The surface this binder covers is a mostly helical, methionine-rich patch on an SCP2 domain-containing protein from Actinomycetota.

The target sequence is: MAKYLTQEWLDEVVRLGQSFPERAGTSARMQYRITNMPAGVEDCWFYWVVDNGKLLEAKIGQDPDPDFTMVVSYADNRLVQEGSLDPNAAFMQGKMKVTGSMAKLMALMPLTASPDYKAIQEQIREITEY

The binder is an antibody Fv that starts as: VH: QVQLLQGGAGLLKPSETLSLTCAVYGGSISDYNWSWIRQPPGKGLEWIGEIKPDGSTNYNPSLESRISISVDTSKNQVFLRVRFVTAADTAVYFCSGRYGNDNPFSPYHIWGQGTMVTVSS VL: DIVMTQSPLSLPVTPGEPASISCRSSQSLLDSDEASILVWYLQKPGQAPHLLIYLIRLRFSGVPGRFSGSGSGTDFTLKISRVEVEDVGVYYCMQATLDSATFGQGTKLEIK

Here is the predicted structure of the unmutated complex.
């Protein structure tokens, strides 16, 4: 069990994400900024590195050169994490705001829509504490 | 869930002003960009224009001089006016919405039922 | 001004067979300078258009899995893996920016 949005939690996400099948050309450096954190907590910054469909790295902090940055509230990101809100629907609704390479974001969409990704998200939910 | 109900309609004479309404239910009008799209009988869809939550408008250049789109937030309604109509303005007119949060990838996903407008020759 | 060109304009199909509709834009839609993306609509007889595919390849809620979208740059495709009789109607591709939208001419799918 790992606490949500901590380095320990990201380490578990990386471990689970290494089981993704290889997807040629599905590569991006993705910066996240989580806003409106619970009272008294500053925005949470973390980034992910995906290489040909596999999750190589995830760290608390800021990537010096991300392909794109995604800004989303704690409440909305938690709904996505919990499976209550589809991430592509959240993007359409403007709950996830993106700056940077849209081409790189779109290259990841087959992965995030895949059954493999959804199965890993379910495992991540099972190991997550809040 | 947001729903659109269109009003106005009927037969117009050339040079009259077309006025159509689109009532918004189940959501706030200020959360969306609202568009009008028309379809002449047997023909394809033509985008007329769009109004954003801040009241700014963008119009199809071919129609721009004759068109106004506006909202009334107190009535939760969207309006289209087309001045100096001709037989070429005969069409079904649809109102449609997309999220007005400066997301260019938000598609029109809320559609009214359409209003048939006929301009006599 | 971005022009959207569909082919074919008429598509007779036998139920159970695949169908494919092409849409070509006059400019690349994935250029990051002016964010514009491809959307597919179906207009069934007597109805308003309804959203099928957005962001080139994502199915809207409730759209059957037999519909798929693909493409990049200027060339885009909507595929129906096995046509059903309820799929008849006119299919439109569309691009949109923050400031405008443009539809293709439409492709009428009908049962032969």
């Amino acid at each position: 069990m790992a606490k949500y949005l901590t380095q320990e939690w990201l380490d578990e996400v990386v471990r689970l994400g290494q089981s993704f099948p290889e997807r040629a050309g599905t590569s991006a450096r993705m910066q996240y900024r989580i806003t409106n954190m619970p009272a008294g907590v500053e925005d949470c910054w973390f980034y992910w590195v995906v290489d040909n469909g596999k999750l190589l790295e995830a760290k608390i902090g800021q990537d010096p050169d991300p392909d794109f940055t995604m800004v989303v509230s704690y409440a909305d990101n938690r709904l996505v994490q919990e499976g209550s809100l589809d991430p592509n629907a959240a993007f359409m609704q403007g709950k996830m705001k993106v700056t940077g390479s849209m081409a790189k974001l779109m290259a990841l969409m087959p992965l995030t829509a895949s059954p493999d990704y959804k199965a890993i998200q379910e495992q991540i939910r099972e190991i997550t504490e809040y | 869930q947001v729903q659109l109900l269109q009003g106005g309609a009927g037969l117009l004479k050339p040079s009259e002003t077309l006025s159509l309404t689109c009532a918004v239910y189940g959501g706030s009008i200020s959360d969306y960009n609202w568009s009008w799209i028309r379809q002449p009988p047997g023909k394809g869809l033509e985008w007329i224009g769009e109004i954003k939550p801040d009241g700014s408008t963008n119009y199809n250049p071919s129609l721009e001089s004759r068109i106004s789109i506006s909202v009334d937030t107190s009535k939760n309604q969207v309006f289209l006016r087309v001045r100096f109509v001709t037989a070429a303005d005969t069409a079904v007119y649809f109102c449609s919405g997309r999220y007005g949060n400066d997301n260019p990838f938000s598609p029109y996903h809320i559609w009214g039922q359409g209003t048939m407008v006929t301009v006599s020759s | 001004d971005i022009v959207m060109t569909q082919s074919p304009l008429s598509l007779p199909v036998t139920p159970g067979e695949p169908a494919s509709i092409s849409c070509r834009s006059s400019q690349s839609l994935l250029d990051s300078d002016e964010a514009s993306i491809l959307v597919w609509y179906l207009q069934k007889p007597g109805q308003a258009p309804h959203l099928l595919i957005y962001l080139i390849r994502l199915r809207f809620s409730g759209v059957p899995g037999r519909f798929s979208g693909s493409g990049s740059g200027t060339d885009f495709t909507l595929k129906i893996s096995r046509v059903e009789v309820e799929d008849v109607g006119v299919y439109y591709c569309m691009q949109a920016t923050l400031d405008s939208a443009t539809f293709g001419q439409g492709t009428k799918l009908e049962i032969k």

Binder residues are marked HC (heavy chain) or LC (light chain), and unmarked residues belong to the target. Numbering runs sequentially along each chain. At the start, CDR-H3 lies over F91, M92, Q93 and M102, while the light chain meets N88, M92, M106, M109 and P110. Every structure here, and every gain or loss, is computed rather than measured. Each design is compared with the working design, the best one so far.

With LC F60I, is predicted binding tightened or loosened? Loosened, by the look of it. In CDR-L2, LC F60 rests against target M92. Aromatic rings pair well with methionine, and the smaller, branched isoleucine may be a poor stand-in, though the variant has no reliable model to confirm this.

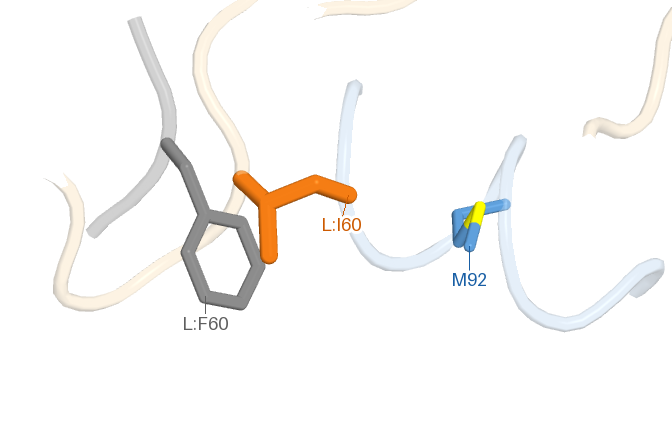
LC F60I beside target M92, with the old side chain gray, the new one orange and the target blue. Only one of the repeated predictions is pictured each time, with dashes for its possible hydrogen bonds; a bond that most other predictions lack is treated as absent in the text.

Would the binder be expected to bind better or worse after HC S106W and LC R57W? Much worse. HC S106 hydrogen-bonds to the backbone of M92, while LC R57 bonds to the backbone of M106 and lies against P110. Bulky tryptophans could disrupt either site, but the variant cannot be placed with confidence, and neither substitution can be blamed alone.

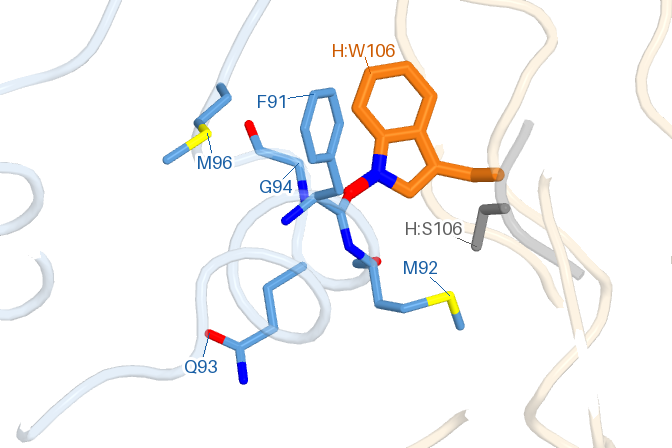
HC S106W among target F91, M92, Q93, G94 and M96.

How does predicted affinity change with HC S106M and LC L55E? It falls steeply. Methionine lacks the hydroxyl of HC S106, which bonds to the M92 backbone, and glutamate brings a charge to where LC L55 touches the nonpolar F91 and M109. Either could be costly, although the new arrangement is uncertain.

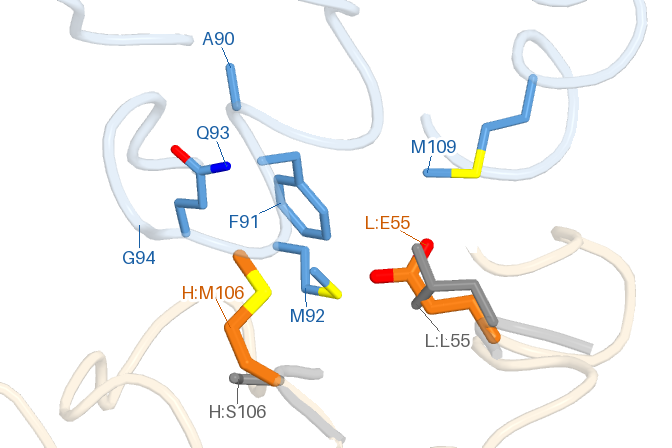
HC S106M and LC L55E laid onto the earlier pose, near target F91, M92 and M109.

Is HC Y99L predicted to be harmful or helpful? Harmful, apparently. This CDR-H3 tyrosine lies against M92 and Q93. Leucine is hydrophobic but has no broad, flat ring, so shape may matter here. No dependable pose shows what the leucine does.

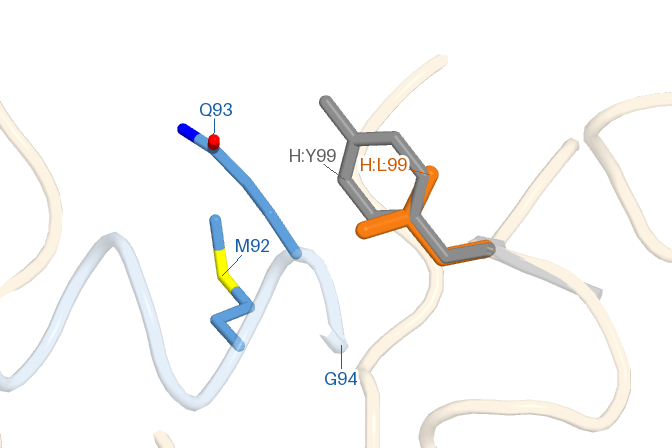
HC Y99L laid onto the earlier pose, beside target M92, Q93 and G94.

Is the design with LC R57K and LC L58Y likely to gain or lose affinity? It is predicted to lose a great deal. Lysine keeps the charge of LC R57 but may miss its hydrogen bond to the M106 backbone. Tyrosine may be too large for the place LC L58 occupies against N88 and M109. The model is too uncertain to separate these possibilities.

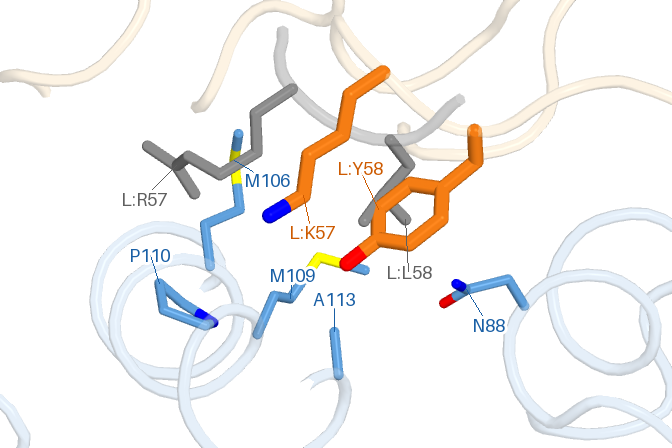
LC R57K and LC L58Y near target N88, M106, M109 and P110.

With LC I56V, does modelled binding tighten or loosen? It appears to loosen. LC I56, in CDR-L2, touches M106, and valine is one carbon smaller. A shorter reach toward the methionine is a plausible cause, though the variant's contacts are unresolved.

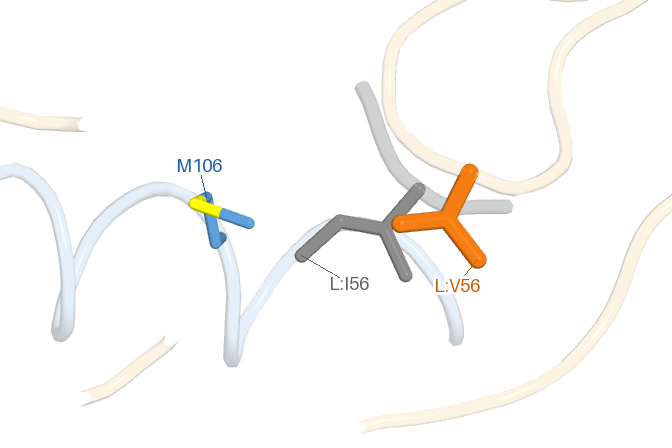
LC I56V beside target M106.

Would predicted binding be better or worse after LC L30A and LC L58W? Far worse. Alanine trims a CDR-L1 leucine that touches M106, while tryptophan adds bulk beside N88 and M109. A gap, crowding or both could be responsible, and no trustworthy pose settles it. The starting sequence remains the working design.

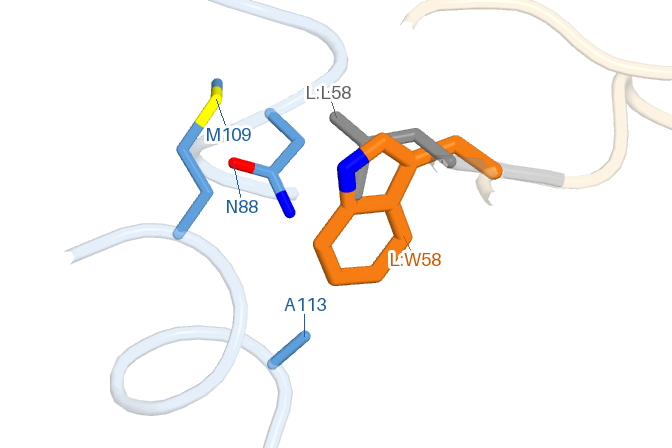
LC L58W near target N88, M109 and A113.

What happens to predicted affinity with HC F105Y and LC E34G? It rises, and both substitutions enter the working design. The tyrosine keeps the phenylalanine's contacts with F91 and M102. LC E34 has no steady partner on the target, and the glycine only grazes A103. Its neighbors change more: LC D33 gains a backbone-to-backbone hydrogen bond with M102, and LC A35 settles against that same residue. Meanwhile LC L30 leaves M106 and LC L55 leaves M109. Glycine's flexibility may let CDR-L1 reseat itself, but this design cannot divide the credit between the substitutions.

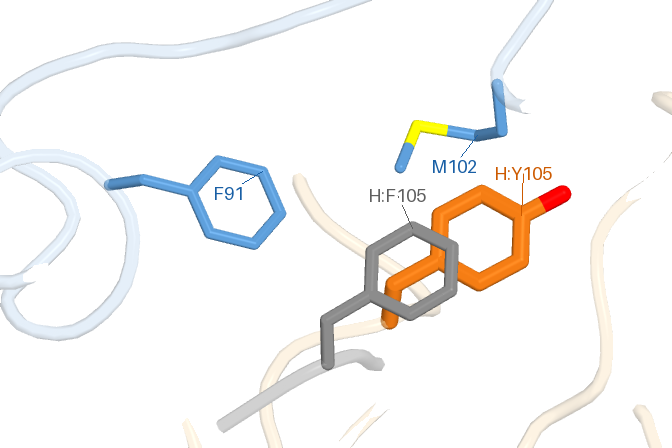
HC F105Y with target F91 and M102.

Is LC A35Y expected to harm or help? To harm, and badly. LC A35 now sits against M102, where CDR-L1 runs close to the target backbone. There is probably no room for a tyrosine ring, although the variant yields no reliable structure.

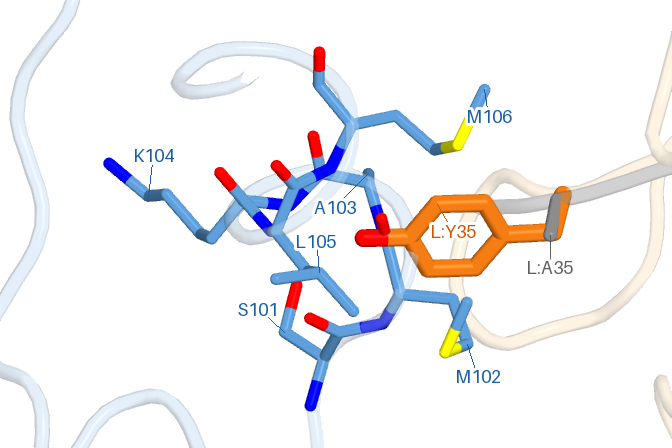
LC A35Y laid onto the earlier pose, alongside target residues S101 through M106.

Is the HC Y99G design likely to gain or lose affinity? The prediction is a heavy loss. Where tyrosine presses against M92 and Q93, glycine merely brushes them and G94. Together with the earlier leucine result, this suggests that the position needs the surface of a large ring.

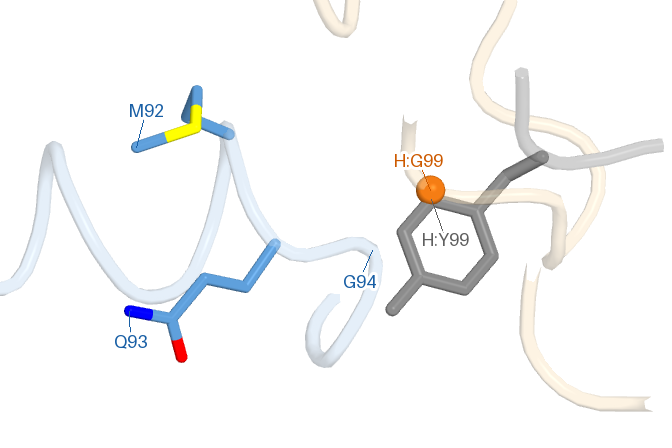
HC Y99G beside target M92, Q93 and G94.

With HC Y105F and LC L55Y, is computed binding tightened or loosened? Loosened, it seems. LC L55 touches F91 and M106, whereas the tyrosine touches M106 and M109. The restored HC F105 has no steady hold on F91 or M102, HC N103 loses its hydrogen bond to the F91 backbone, and LC A35 leaves M102. Since HC F105 does reach the target in the starting design, the larger LC residue may be shifting the fit, but neither substitution is tested alone.

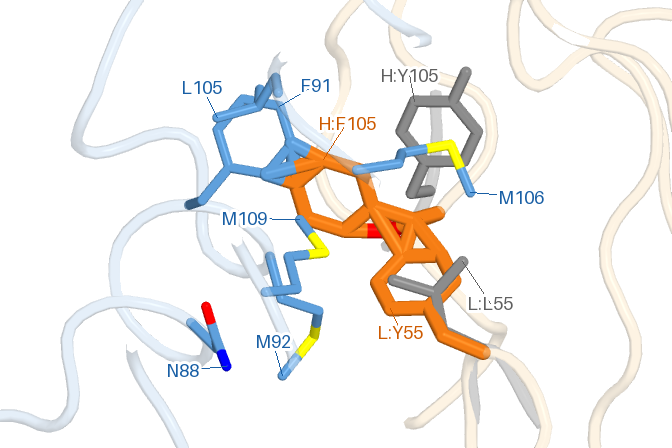
LC L55Y and HC Y105F near target F91, M106 and M109, with the old binder laid onto the new pose.

Would the binder be expected to bind better or worse after LC S100P? Better, and the proline joins the working design. Neither serine nor proline at this CDR-L3 position makes steady contact with the target, so the contacts do not explain the gain. Proline restricts the backbone and might steady the loop.

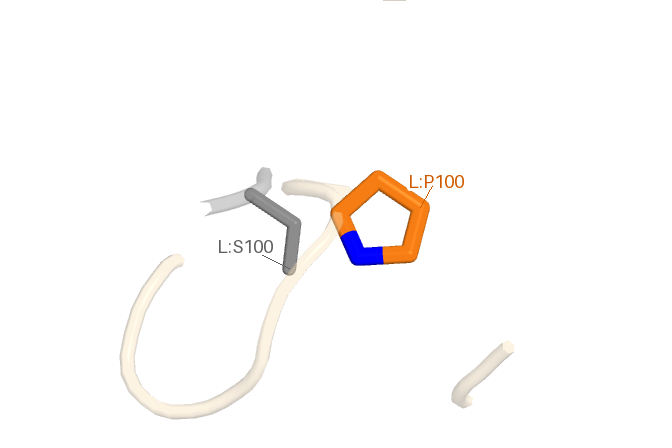
LC S100P, with the old binder laid onto the new pose and no target residue near enough to draw.

How does predicted affinity respond to LC L58D? It drops sharply. In the working design, LC L58 lies against M109. Aspartate is short, charged and costly to strip of water, which probably makes it a poor partner for methionine. Where the variant would sit is unclear.

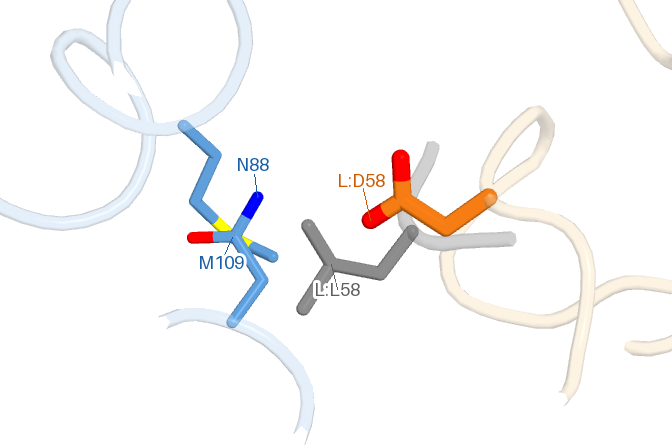
LC L58D beside target N88 and M109.

Is LC R57M harmful or helpful in the predictions? Helpful, apparently, and it is carried forward. By this stage LC R57 only skims M106, whereas methionine nestles against both M106 and M109. LC L55 and LC I56 also regain packing against M106. A flexible, uncharged side chain seems to suit this greasy patch better than an arginine that no longer makes its original hydrogen bond.

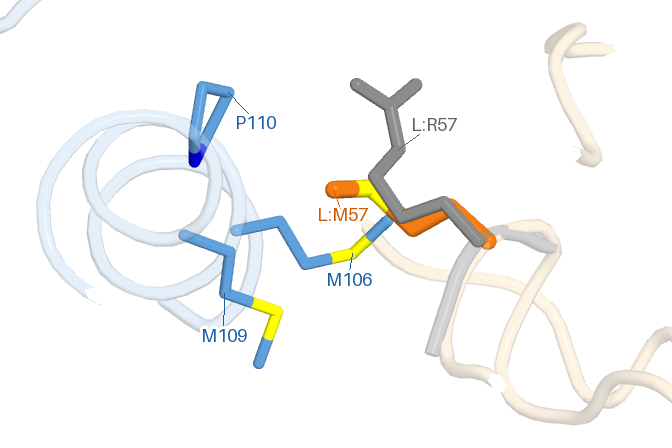
LC R57M with target M106, M109 and P110.

Is the design with HC Y99D and HC N103D likely to gain or lose affinity? It is expected to lose a lot. The first substitution removes the ring lying on M92 and Q93. The second removes an amide that can donate a hydrogen bond to the F91 backbone. Both add negative charge beside uncharged target residues, so either could hurt, and no convincing pose emerges.

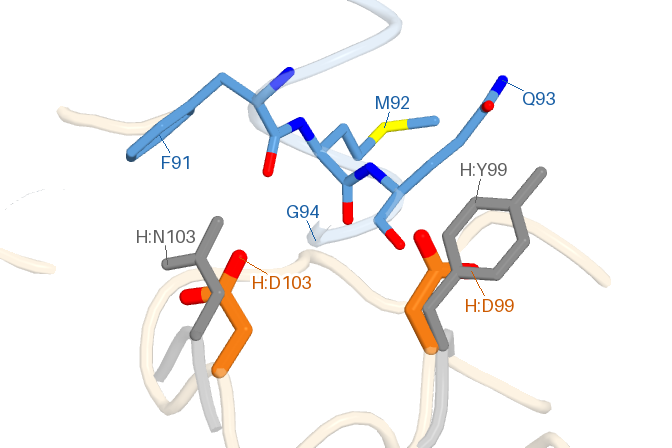
HC Y99D and HC N103D laid onto the earlier pose, near target F91, M92, Q93 and G94.

With HC Y105R, is predicted binding tightened or loosened? Greatly loosened. Tyrosine touches both F91 and M102, while arginine keeps only M102. Nearby, HC N101 loses its hydrogen bond to the M92 backbone, HC N103 its packing against F91, and HC S106 its packing against M92. An aromatic ring here probably helps seat the whole of CDR-H3.

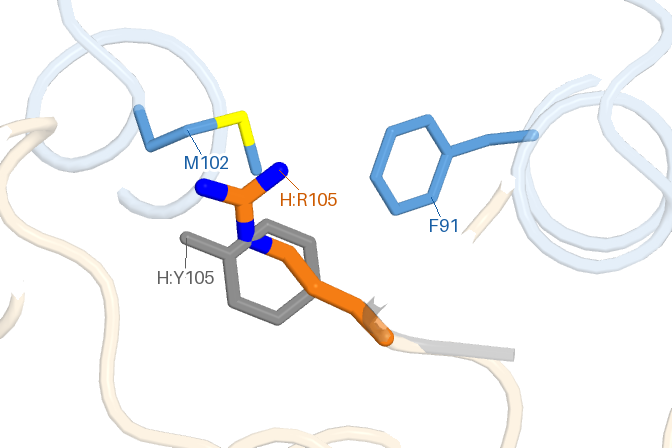
HC Y105R with target F91 and M102.

The best design overall carries HC F105Y, LC E34G, LC R57M and LC S100P. It is predicted to be far better than the start, with moderate confidence in its modelled interface.

Its sequence is: VH: QVQLLQGGAGLLKPSETLSLTCAVYGGSISDYNWSWIRQPPGKGLEWIGEIKPDGSTNYNPSLESRISISVDTSKNQVFLRVRFVTAADTAVYFCSGRYGNDNPYSPYHIWGQGTMVTVSS VL: DIVMTQSPLSLPVTPGEPASISCRSSQSLLDSDGASILVWYLQKPGQAPHLLIYLIMLRFSGVPGRFSGSGSGTDFTLKISRVEVEDVGVYYCMQATLDPATFGQGTKLEIK

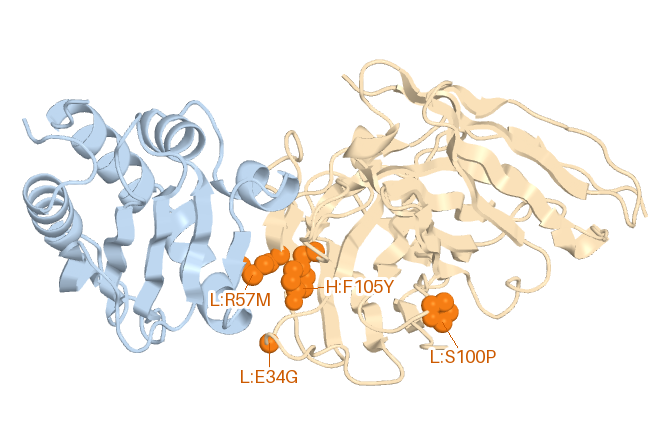
The whole final complex, with the target pale blue, the binder pale orange and the side chains that differ from the start as orange spheres.

The predictions favor a binder that covers this target's methionines and F91 with well-fitted hydrophobic side chains and directs its hydrogen bonds at the target backbone. Around F91, M92 and M102, that means aromatic rings at HC Y99, HC Y105 and LC F60, supported by LC Y54. The small polar residues HC N101, HC N103 and HC S106 bond to the backbone from F91 to Q93. Over M106 and M109, the favored side chains are medium-sized and nonpolar: LC L55, LC I56, LC M57 and LC L58. Near M102, the best design has the small LC G34 and LC A35, with the backbone of LC D33 meeting the target's. LC P100 is favored too, though it makes no steady contact.

The predictions argue against putting charge into the hydrophobic contacts, replacing the aromatic rings, shortening LC I56 or enlarging LC A35. Extra bulk at HC S106, LC L55 or LC L58 also looks unfavorable, although that evidence comes only from paired substitutions.